The target was the DUF4242 domain-containing protein.

Target sequence: MSLYLYELVPTEGRAEAAIKAFGDAVVAAGGELIESQVTTGGTRVFAIAEFDACRPAQLESASLDVAEIVGPNEVRLVGAELDQIKATRPEAGYLVEWDIPDTIDMETYLARKKANSPKYADVPEVSFLRTYVREDMDKCLCFYNAPDEAAVVRAREVVSTPIDRLHSLEG

Starting nanobody binder, numbered sequentially along the chain: QLQLVESGGGLVQAGGSLRLSCTASGSASAMGWFRQGPGKEREFVAVILRDGGKTYYVDSVKGRFTISRDNAKNTLYLQMNSLKSEDTAVYYCAASRNEFSWGNAYWGKGTRVTVSS

Structure prediction before any mutation:
Amino acid sequence: MSLYLYELVPTEGRAEAAIKAFGDAVVAAGGELIESQVTTGGTRVFAIAEFDACRPAQLESASLDVAEIVGPNEVRLVGAELDQIKATRPEAGYLVEWDIPDTIDMETYLARKKANSPKYADVPEVSFLRTYVREDMDKCLCFYNAPDEAAVVRAREVVSTPIDRLHSLEG
Amino acid sequence: QLQLVESGGGLVQAGGSLRLSCTASGSASAMGWFRQGPGKEREFVAVILRDGGKTYYVDSVKGRFTISRDNAKNTLYLQMNSLKSEDTAVYYCAASRNEFSWGNAYWGKGTRVTVSS
Repeated sequence: MSLYLYELVPTEGRAEAAIKAFGDAVVAAGGELIESQVTTGGTRVFAIAEFDACRPAQLESASLDVAEIVGPNEVRLVGAELDQIKATRPEAGYLVEWDIPDTIDMETYLARKKANSPKYADVPEVSFLRTYVREDMDKCLCFYNAPDEAAVVRAREVVSTPIDRLHSLEG
Repeated sequence: QLQLVESGGGLVQAGGSLRLSCTASGSASAMGWFRQGPGKEREFVAVILRDGGKTYYVDSVKGRFTISRDNAKNTLYLQMNSLKSEDTAVYYCAASRNEFSWGNAYWGKGTRVTVSS
């Protein structure tokens, strides 16, 4: 079993319909929807699905009635346990994307996260929840709860990790 | 449920040394020391990972503090040398089942270290 990231660009006002259609397509293809997170304003959906390794569903934007679909892209869950995510379905307030430089491989990325993750204690108002990192090292997605965007920026500074895109999430 | 008990805190003069211990009721993927100074939030001090015994320290203690563990006794140590007044804090032992996240860590009740001038 492996995890795959899909990103959807819904038609305006139709993010809920896009998520439902996506979830139904995942189940029909023999997978499991792990989570879906909607950016404020419904402009983008980040969804994680579980499939047998090398067998993720190939989905077309037309069949989901969305403007765009990106994926499947294999990801690795870091900083949380998959069973706990399935059991608790935790909400997240913010998502940070970092476009990972070509000079950083997975081993270096993980070592960096181990070294820096204790430093979140210096920003107690922010909760680091989990990361999905693409196996091809293109980017990572880090999820947080925080009182505001400024707190997320401070947390990223404390752990010395750039922000390429910062999203507030509707849940 | 993992239980952690710290010991070894006390009063020490600046420049002195102190060794903290933390006994755990079971094993964990990572163990570490955190501290909370007067009027401050809890901050990271040092961590030791099960994998290869890799260690990481906050910059302000590098070269002065050494973290170690005895896996047979489920015991974590912090050797603190060249102590400074800014090291005054309650020191907490923590353990995590996930090396990448300390948000759901198990915590001890703490041991007080006071460094006098």

Every structure and binding outcome described here was computed, and none came from measurement.

## Candidate 1: Asn98Lys, Glu99Asp

With the binder changes Asn98Lys and Glu99Asp, predicted affinity was far lower than for the starting design. Asn98 had rested against target Gly79 and hydrogen-bonded to target Glu81. Glu99 had formed a salt bridge with target Lys114 and a backbone hydrogen bond with target Ser117. The shorter aspartate may have reached the lysine poorly, but the variant could not be placed reliably, leaving its contacts unknown.

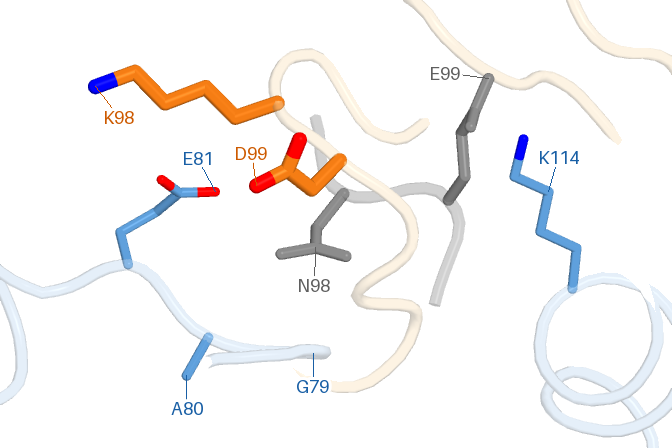
Binder Asn98Lys and Glu99Asp overlaid on the earlier pose near target Gly79, Glu81 and Lys114, with old side chains gray, new ones orange and target residues blue. In every panel, a dashed line is a polar contact in that particular model; the description keeps to bonds found in a majority of the models.

## Candidate 2: Asn98Gln, Trp102Leu

A candidate combining Asn98Gln with Trp102Leu ranked far lower. The binder's Trp102 had lain against Ser117 and Pro118 in a helical part of the target, and leucine offers less surface to cover them. No dependable complex emerged, so the contribution of the longer amide at position 98 was unclear.

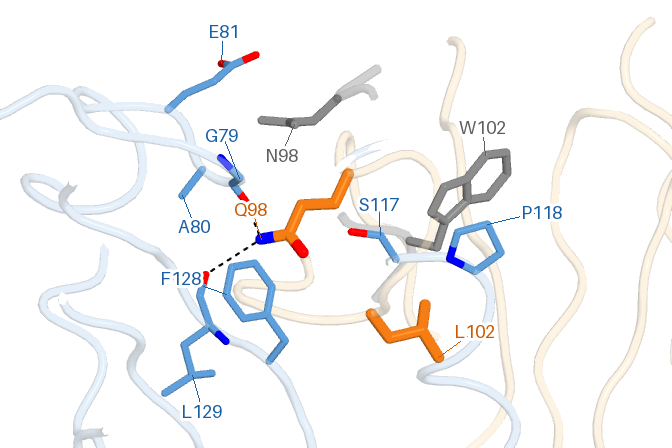
Binder Asn98Gln and Trp102Leu near target Gly79, Glu81, Ser117 and Pro118.

## Candidate 3: Asp51Ser, Trp102Tyr

Asp51Ser with Trp102Tyr made predicted binding much weaker. Binder Asp51 had no consistent partner on the target, which cast suspicion on the smaller ring at position 102. The binding geometry was uncertain, however, and neither change was isolated.

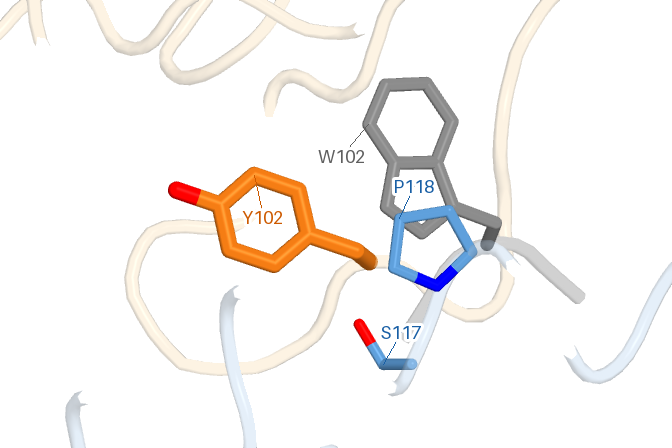
Binder Trp102Tyr overlaid on the earlier pose beside target Ser117 and Pro118.

## Candidate 4: Tyr56Asn, Trp102Tyr

Pairing Tyr56Asn with Trp102Tyr had a strongly negative predicted effect. Binder Tyr56 had contacted target Ala115, so both changes shrank aromatic side chains facing the same helical stretch. Lost packing was a plausible cause, although there was no trustworthy pose to confirm it.

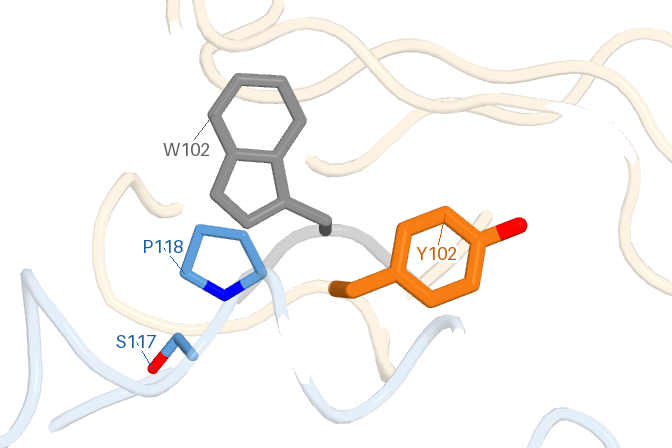
Binder Trp102Tyr with target Ser117 and Pro118.

## Candidate 5: Glu99Leu, Trp102Ser

Together, Glu99Leu and Trp102Ser were expected to reduce affinity sharply. Leucine cannot form a salt bridge with target Lys114, and serine has little surface to lay against target Ser117 and Pro118. Either loss could have mattered, and the binder's placement was again unresolved.

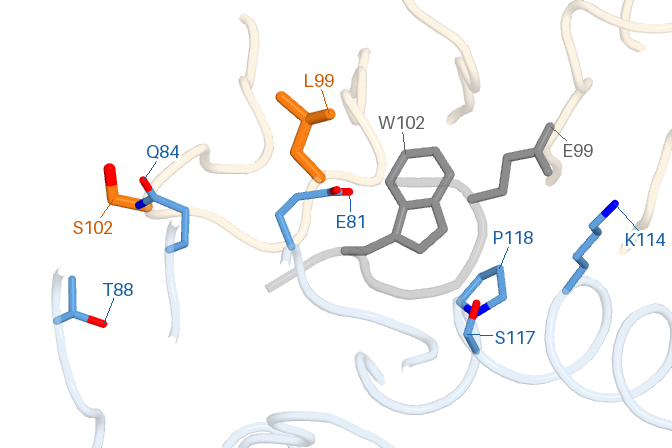
Binder Glu99Leu and Trp102Ser overlaid on the earlier pose near target Glu81, Lys114, Ser117 and Pro118.

## Candidate 6: Phe100Lys, Trp102Phe

The variant carrying Phe100Lys and Trp102Phe ranked far lower, leaving the starting design as the current lead. Binder Phe100 had nestled among target Val78, Leu110, Lys113 and Lys114. A lysine there would bring positive charge to nonpolar side chains and two other lysines, probably a poor match. Without a reliable pose, this could not be separated from the smaller ring at position 102.

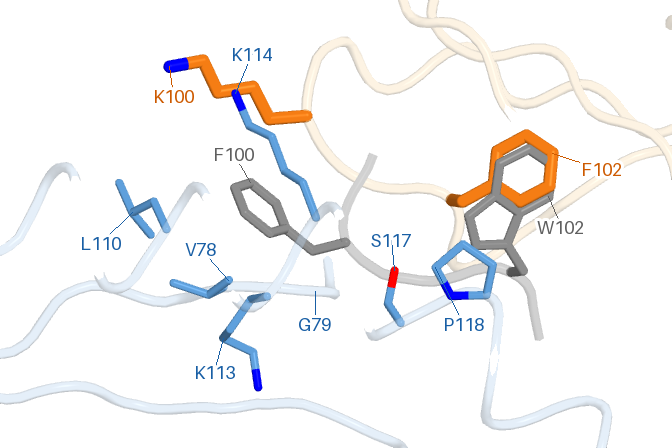
Binder Phe100Lys and Trp102Phe overlaid on the earlier pose near target Val78, Leu110, Lys113, Lys114 and Pro118.

## Candidate 7: Leu49Tyr

Leu49Tyr alone gave higher predicted affinity, and this candidate became the current lead. Leucine had simply leaned against target Lys114. Tyrosine kept that contact and added a hydrogen bond to the lysine's backbone, suggesting that the site suited a ring tipped with a hydroxyl.

Elsewhere, binder Arg42 gained a hydrogen bond to the backbone of target Ala121 and a salt bridge with target Asp122, which binder Phe34 now touched too. Binder Glu99 lost its packing and backbone hydrogen bond while keeping its salt bridge, and binder Phe100 lost contact with target Leu110.

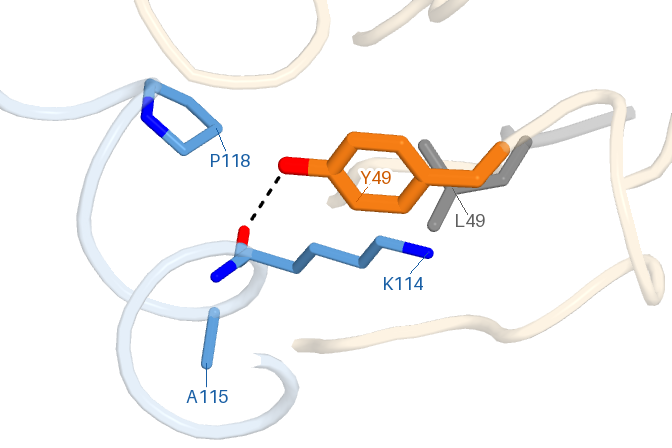
Binder Leu49Tyr beside target Lys114, Ala115 and Pro118.

## Candidate 8: Glu99Asn, Ser101Gly

When Glu99Asn and Ser101Gly were added to the new lead, predicted binding was much weaker. The first change removed the charge paired with target Lys114. The second removed the side chain of a residue lying against target Phe128 and may have loosened the binder loop. The modelled complex was too uncertain to distinguish these explanations.

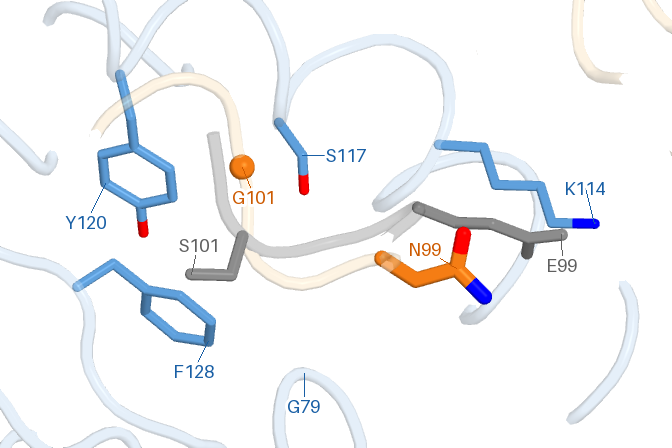
Binder Glu99Asn and Ser101Gly overlaid on the earlier pose near target Gly79, Lys114 and Phe128.

## Candidate 9: Gly52Asp, Lys54Ser

Gly52Asp and Lys54Ser had a positive predicted effect, and both were carried forward. Neither original residue had engaged the target consistently. Now binder Asp52 and its neighbour Asp51 formed salt bridges with target Lys114, which binder Ser54 only grazed. Binder Tyr56 also reached target Ala111, while binder Glu99 lost its bridge and binder Phe34 left target Asp122. Adding an acid and removing a base probably made this loop a better partner for the target lysine, though neither change could be credited alone.

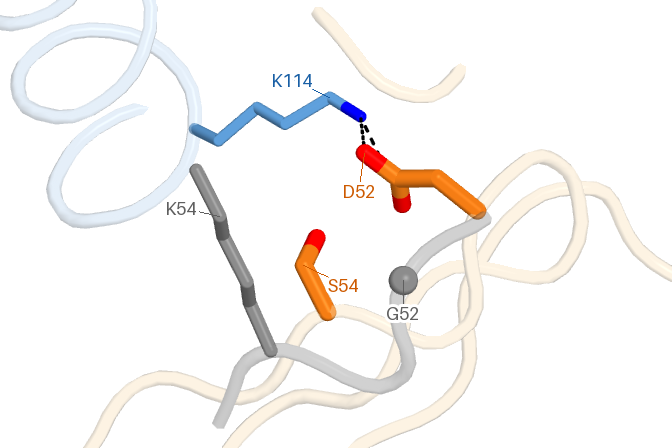
Binder Gly52Asp and Lys54Ser around target Lys114.

## Candidate 10: Tyr56Glu

With Tyr56Glu, the design ranked lower than the current lead. The tyrosine had spanned target Ala111, Lys114 and Ala115, whereas glutamate contacted only Ala115. Binder Arg42 and Asp51 also lost their salt bridges, although binder Asn98 regained contacts with target Gly79 and Glu81. This alanine-bearing helix face appeared to prefer a broad ring to another acid.

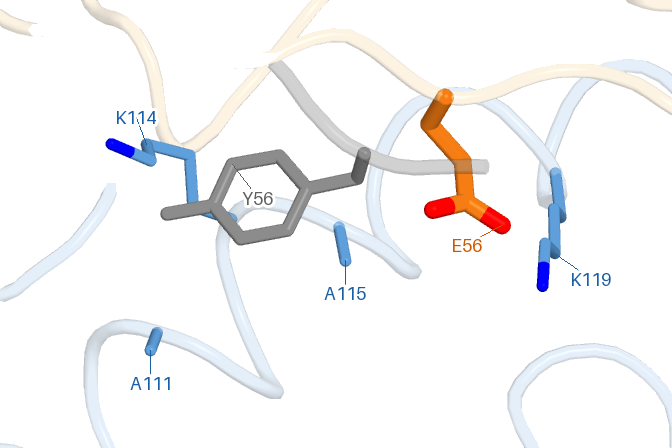
Binder Tyr56Glu facing target Ala111, Lys114 and Ala115.

## Candidate 11: Gly103Ser

Gly103Ser left predicted affinity essentially unchanged and was not retained. Glycine had made no persistent contact, and serine merely brushed target Val126 and Ser127, apparently too lightly to matter.

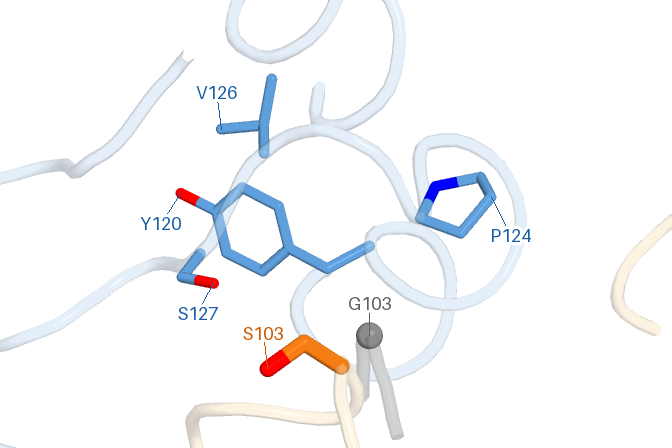
Binder Gly103Ser near target Val126 and Ser127.

## Candidate 12: Ser54Phe, Glu99Tyr

The combination of Ser54Phe and Glu99Tyr ranked about level with the current lead and was not adopted. Both old side chains had made only glancing contacts. Phe54 now covered target Ala111, Lys114 and Ala115, while Tyr99 met target Gly79 and hydrogen-bonded to target Glu81. Losses may have offset these gains: binder Tyr56 left target Ala111, binder Phe44 left target Lys119, and binder Arg42 lost its salt bridge.

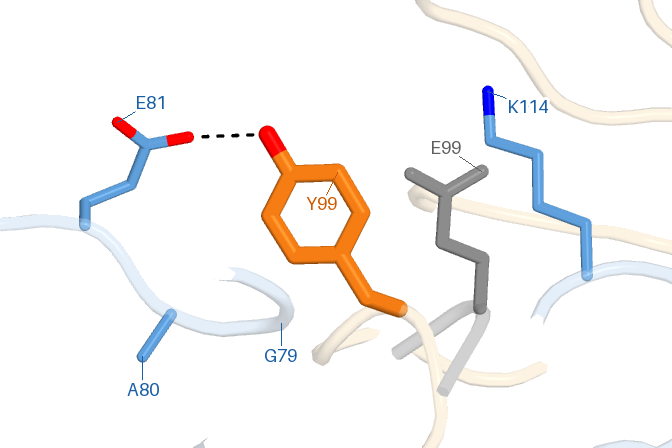
Binder Glu99Tyr with target Gly79, Glu81 and Lys114.

## Candidate 13: Asp52Gly, Phe100Gly

Asp52Gly with Phe100Gly was expected to reduce affinity greatly. Binder position 52 lost its salt bridge with target Lys114. Phe100 had contacted target Val78, Gly79, Lys113, Lys114 and Phe128, whereas glycine scarcely reached Gly79 and Phe128. Binder Ser101 also lost its hydrogen bond to the backbone of target Phe128. Removing the ring probably left a gap, though its share of the decline was not isolated.

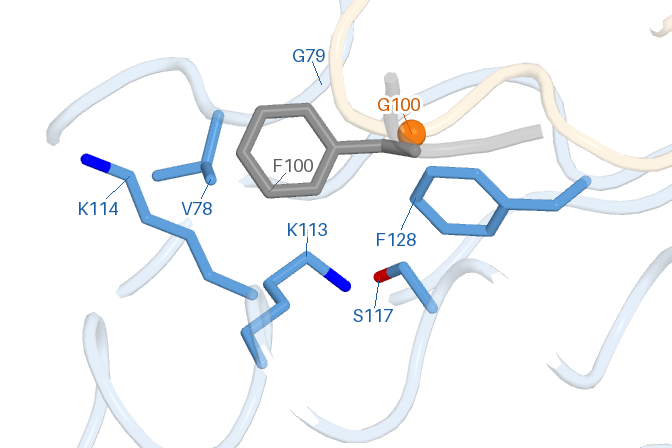
Binder Phe100Gly among target Val78, Gly79, Lys113, Lys114 and Phe128.

## Candidate 14: Tyr56Arg

For Tyr56Arg, predicted affinity was far lower. Like glutamate, arginine kept only the contact with target Ala115. Binder Phe44 and Val47 lost contact with target Lys119 and Pro118, respectively, and binder Arg42 lost its salt bridge, although binder Asn98 and Glu99 gained contacts. The decline with either charge suggested that the ring's packing mattered, and repulsion from nearby target lysines may have added to arginine's cost.

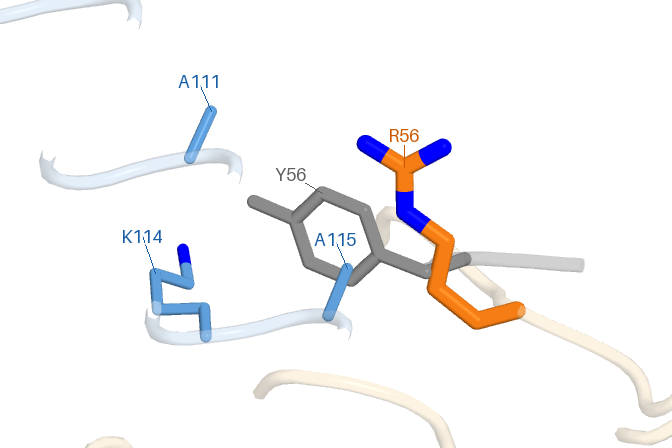
Binder Tyr56Arg facing target Ala111, Lys114 and Ala115.

## Candidate 15: Asn98Arg, Ser101Asn

Asn98Arg and Ser101Asn gave stronger predicted binding, making this candidate the current lead. Asn98 had only skimmed target Gly79, but Arg98 hydrogen-bonded to the backbone of target Phe128 and Leu129. Asn101 preserved serine's hydrogen bond to the Phe128 backbone, though not its packing.

Binder Asn104 and Tyr49 gained hydrogen bonds to target Ser127 and Ser117, respectively, while binder Arg42 lost its salt bridge. Arginine's length and hydrogen-bond donors plausibly suited the target strand, but the gain belonged to the pair.

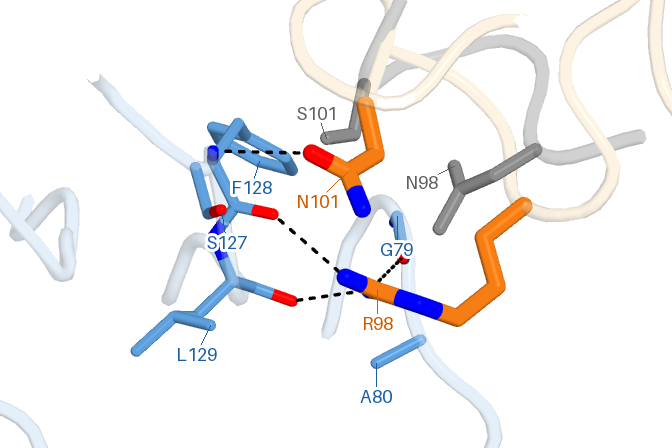
Binder Asn98Arg and Ser101Asn near target Gly79, Ser127, Phe128 and Leu129.

## Candidate 16: Trp102Leu

On its own, Trp102Leu had a negative predicted effect and was not kept. Tryptophan had covered target Ser117, Pro118, Tyr120 and Ala121, while leucine reached only Pro118. Binder Asn101 also lost its hydrogen bond to target Phe128. The broad indole therefore seemed valuable in itself, consistent with the earlier paired changes at this position.

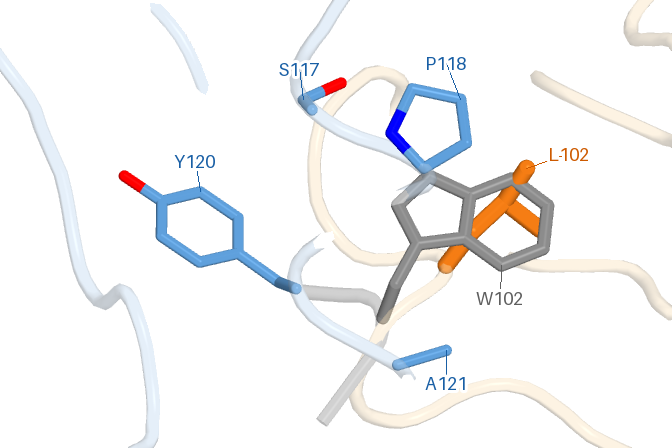
Binder Trp102Leu beside target Ser117, Pro118, Tyr120 and Ala121.

## Final design and target preferences

Candidate 15 was the best overall, carrying Leu49Tyr, Gly52Asp, Lys54Ser, Asn98Arg and Ser101Asn. It ranked far higher than the starting design, and its interface was predicted with confidence.

Final sequence: QLQLVESGGGLVQAGGSLRLSCTASGSASAMGWFRQGPGKEREFVAVIYRDDGSTYYVDSVKGRFTISRDNAKNTLYLQMNSLKSEDTAVYYCAASRREFNWGNAYWGKGTRVTVSS

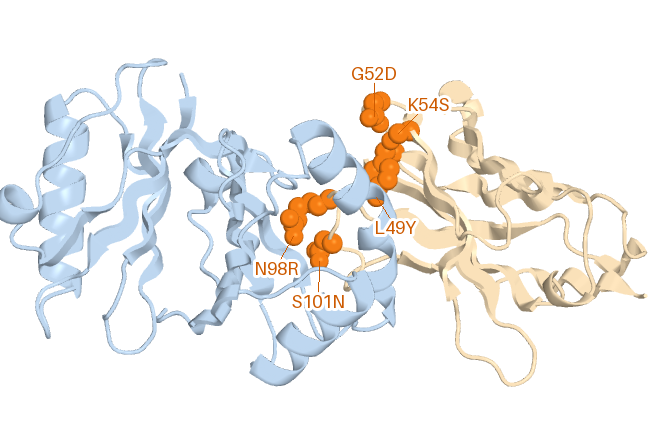
The whole final complex, with the target pale blue, the binder pale orange and side chains that differ from the start as orange spheres.

The predictions favored aromatic binder residues along the target's helical surface: Tyr56 against Lys114 and Ala115, Phe100 between Val78, Lys113 and Phe128, and Trp102 across Ser117, Pro118, Tyr120 and Ala121. Around target Lys114, they favored a hydrogen-bonding tyrosine at binder position 49 and acids at 51 and 52, accompanied by a neutral residue at 54. Along the target strand from Ser127 to Leu129, they favored hydrogen-bonding partners, supplied by binder Arg98, Asn101 and Asn104.

The predictions argued against a charged residue at binder position 56, a smaller side chain at 102 and, on evidence from paired changes only, loss of the ring at 100. Extra rings at 54 and 99 together, or serine at 103, brought no predicted benefit.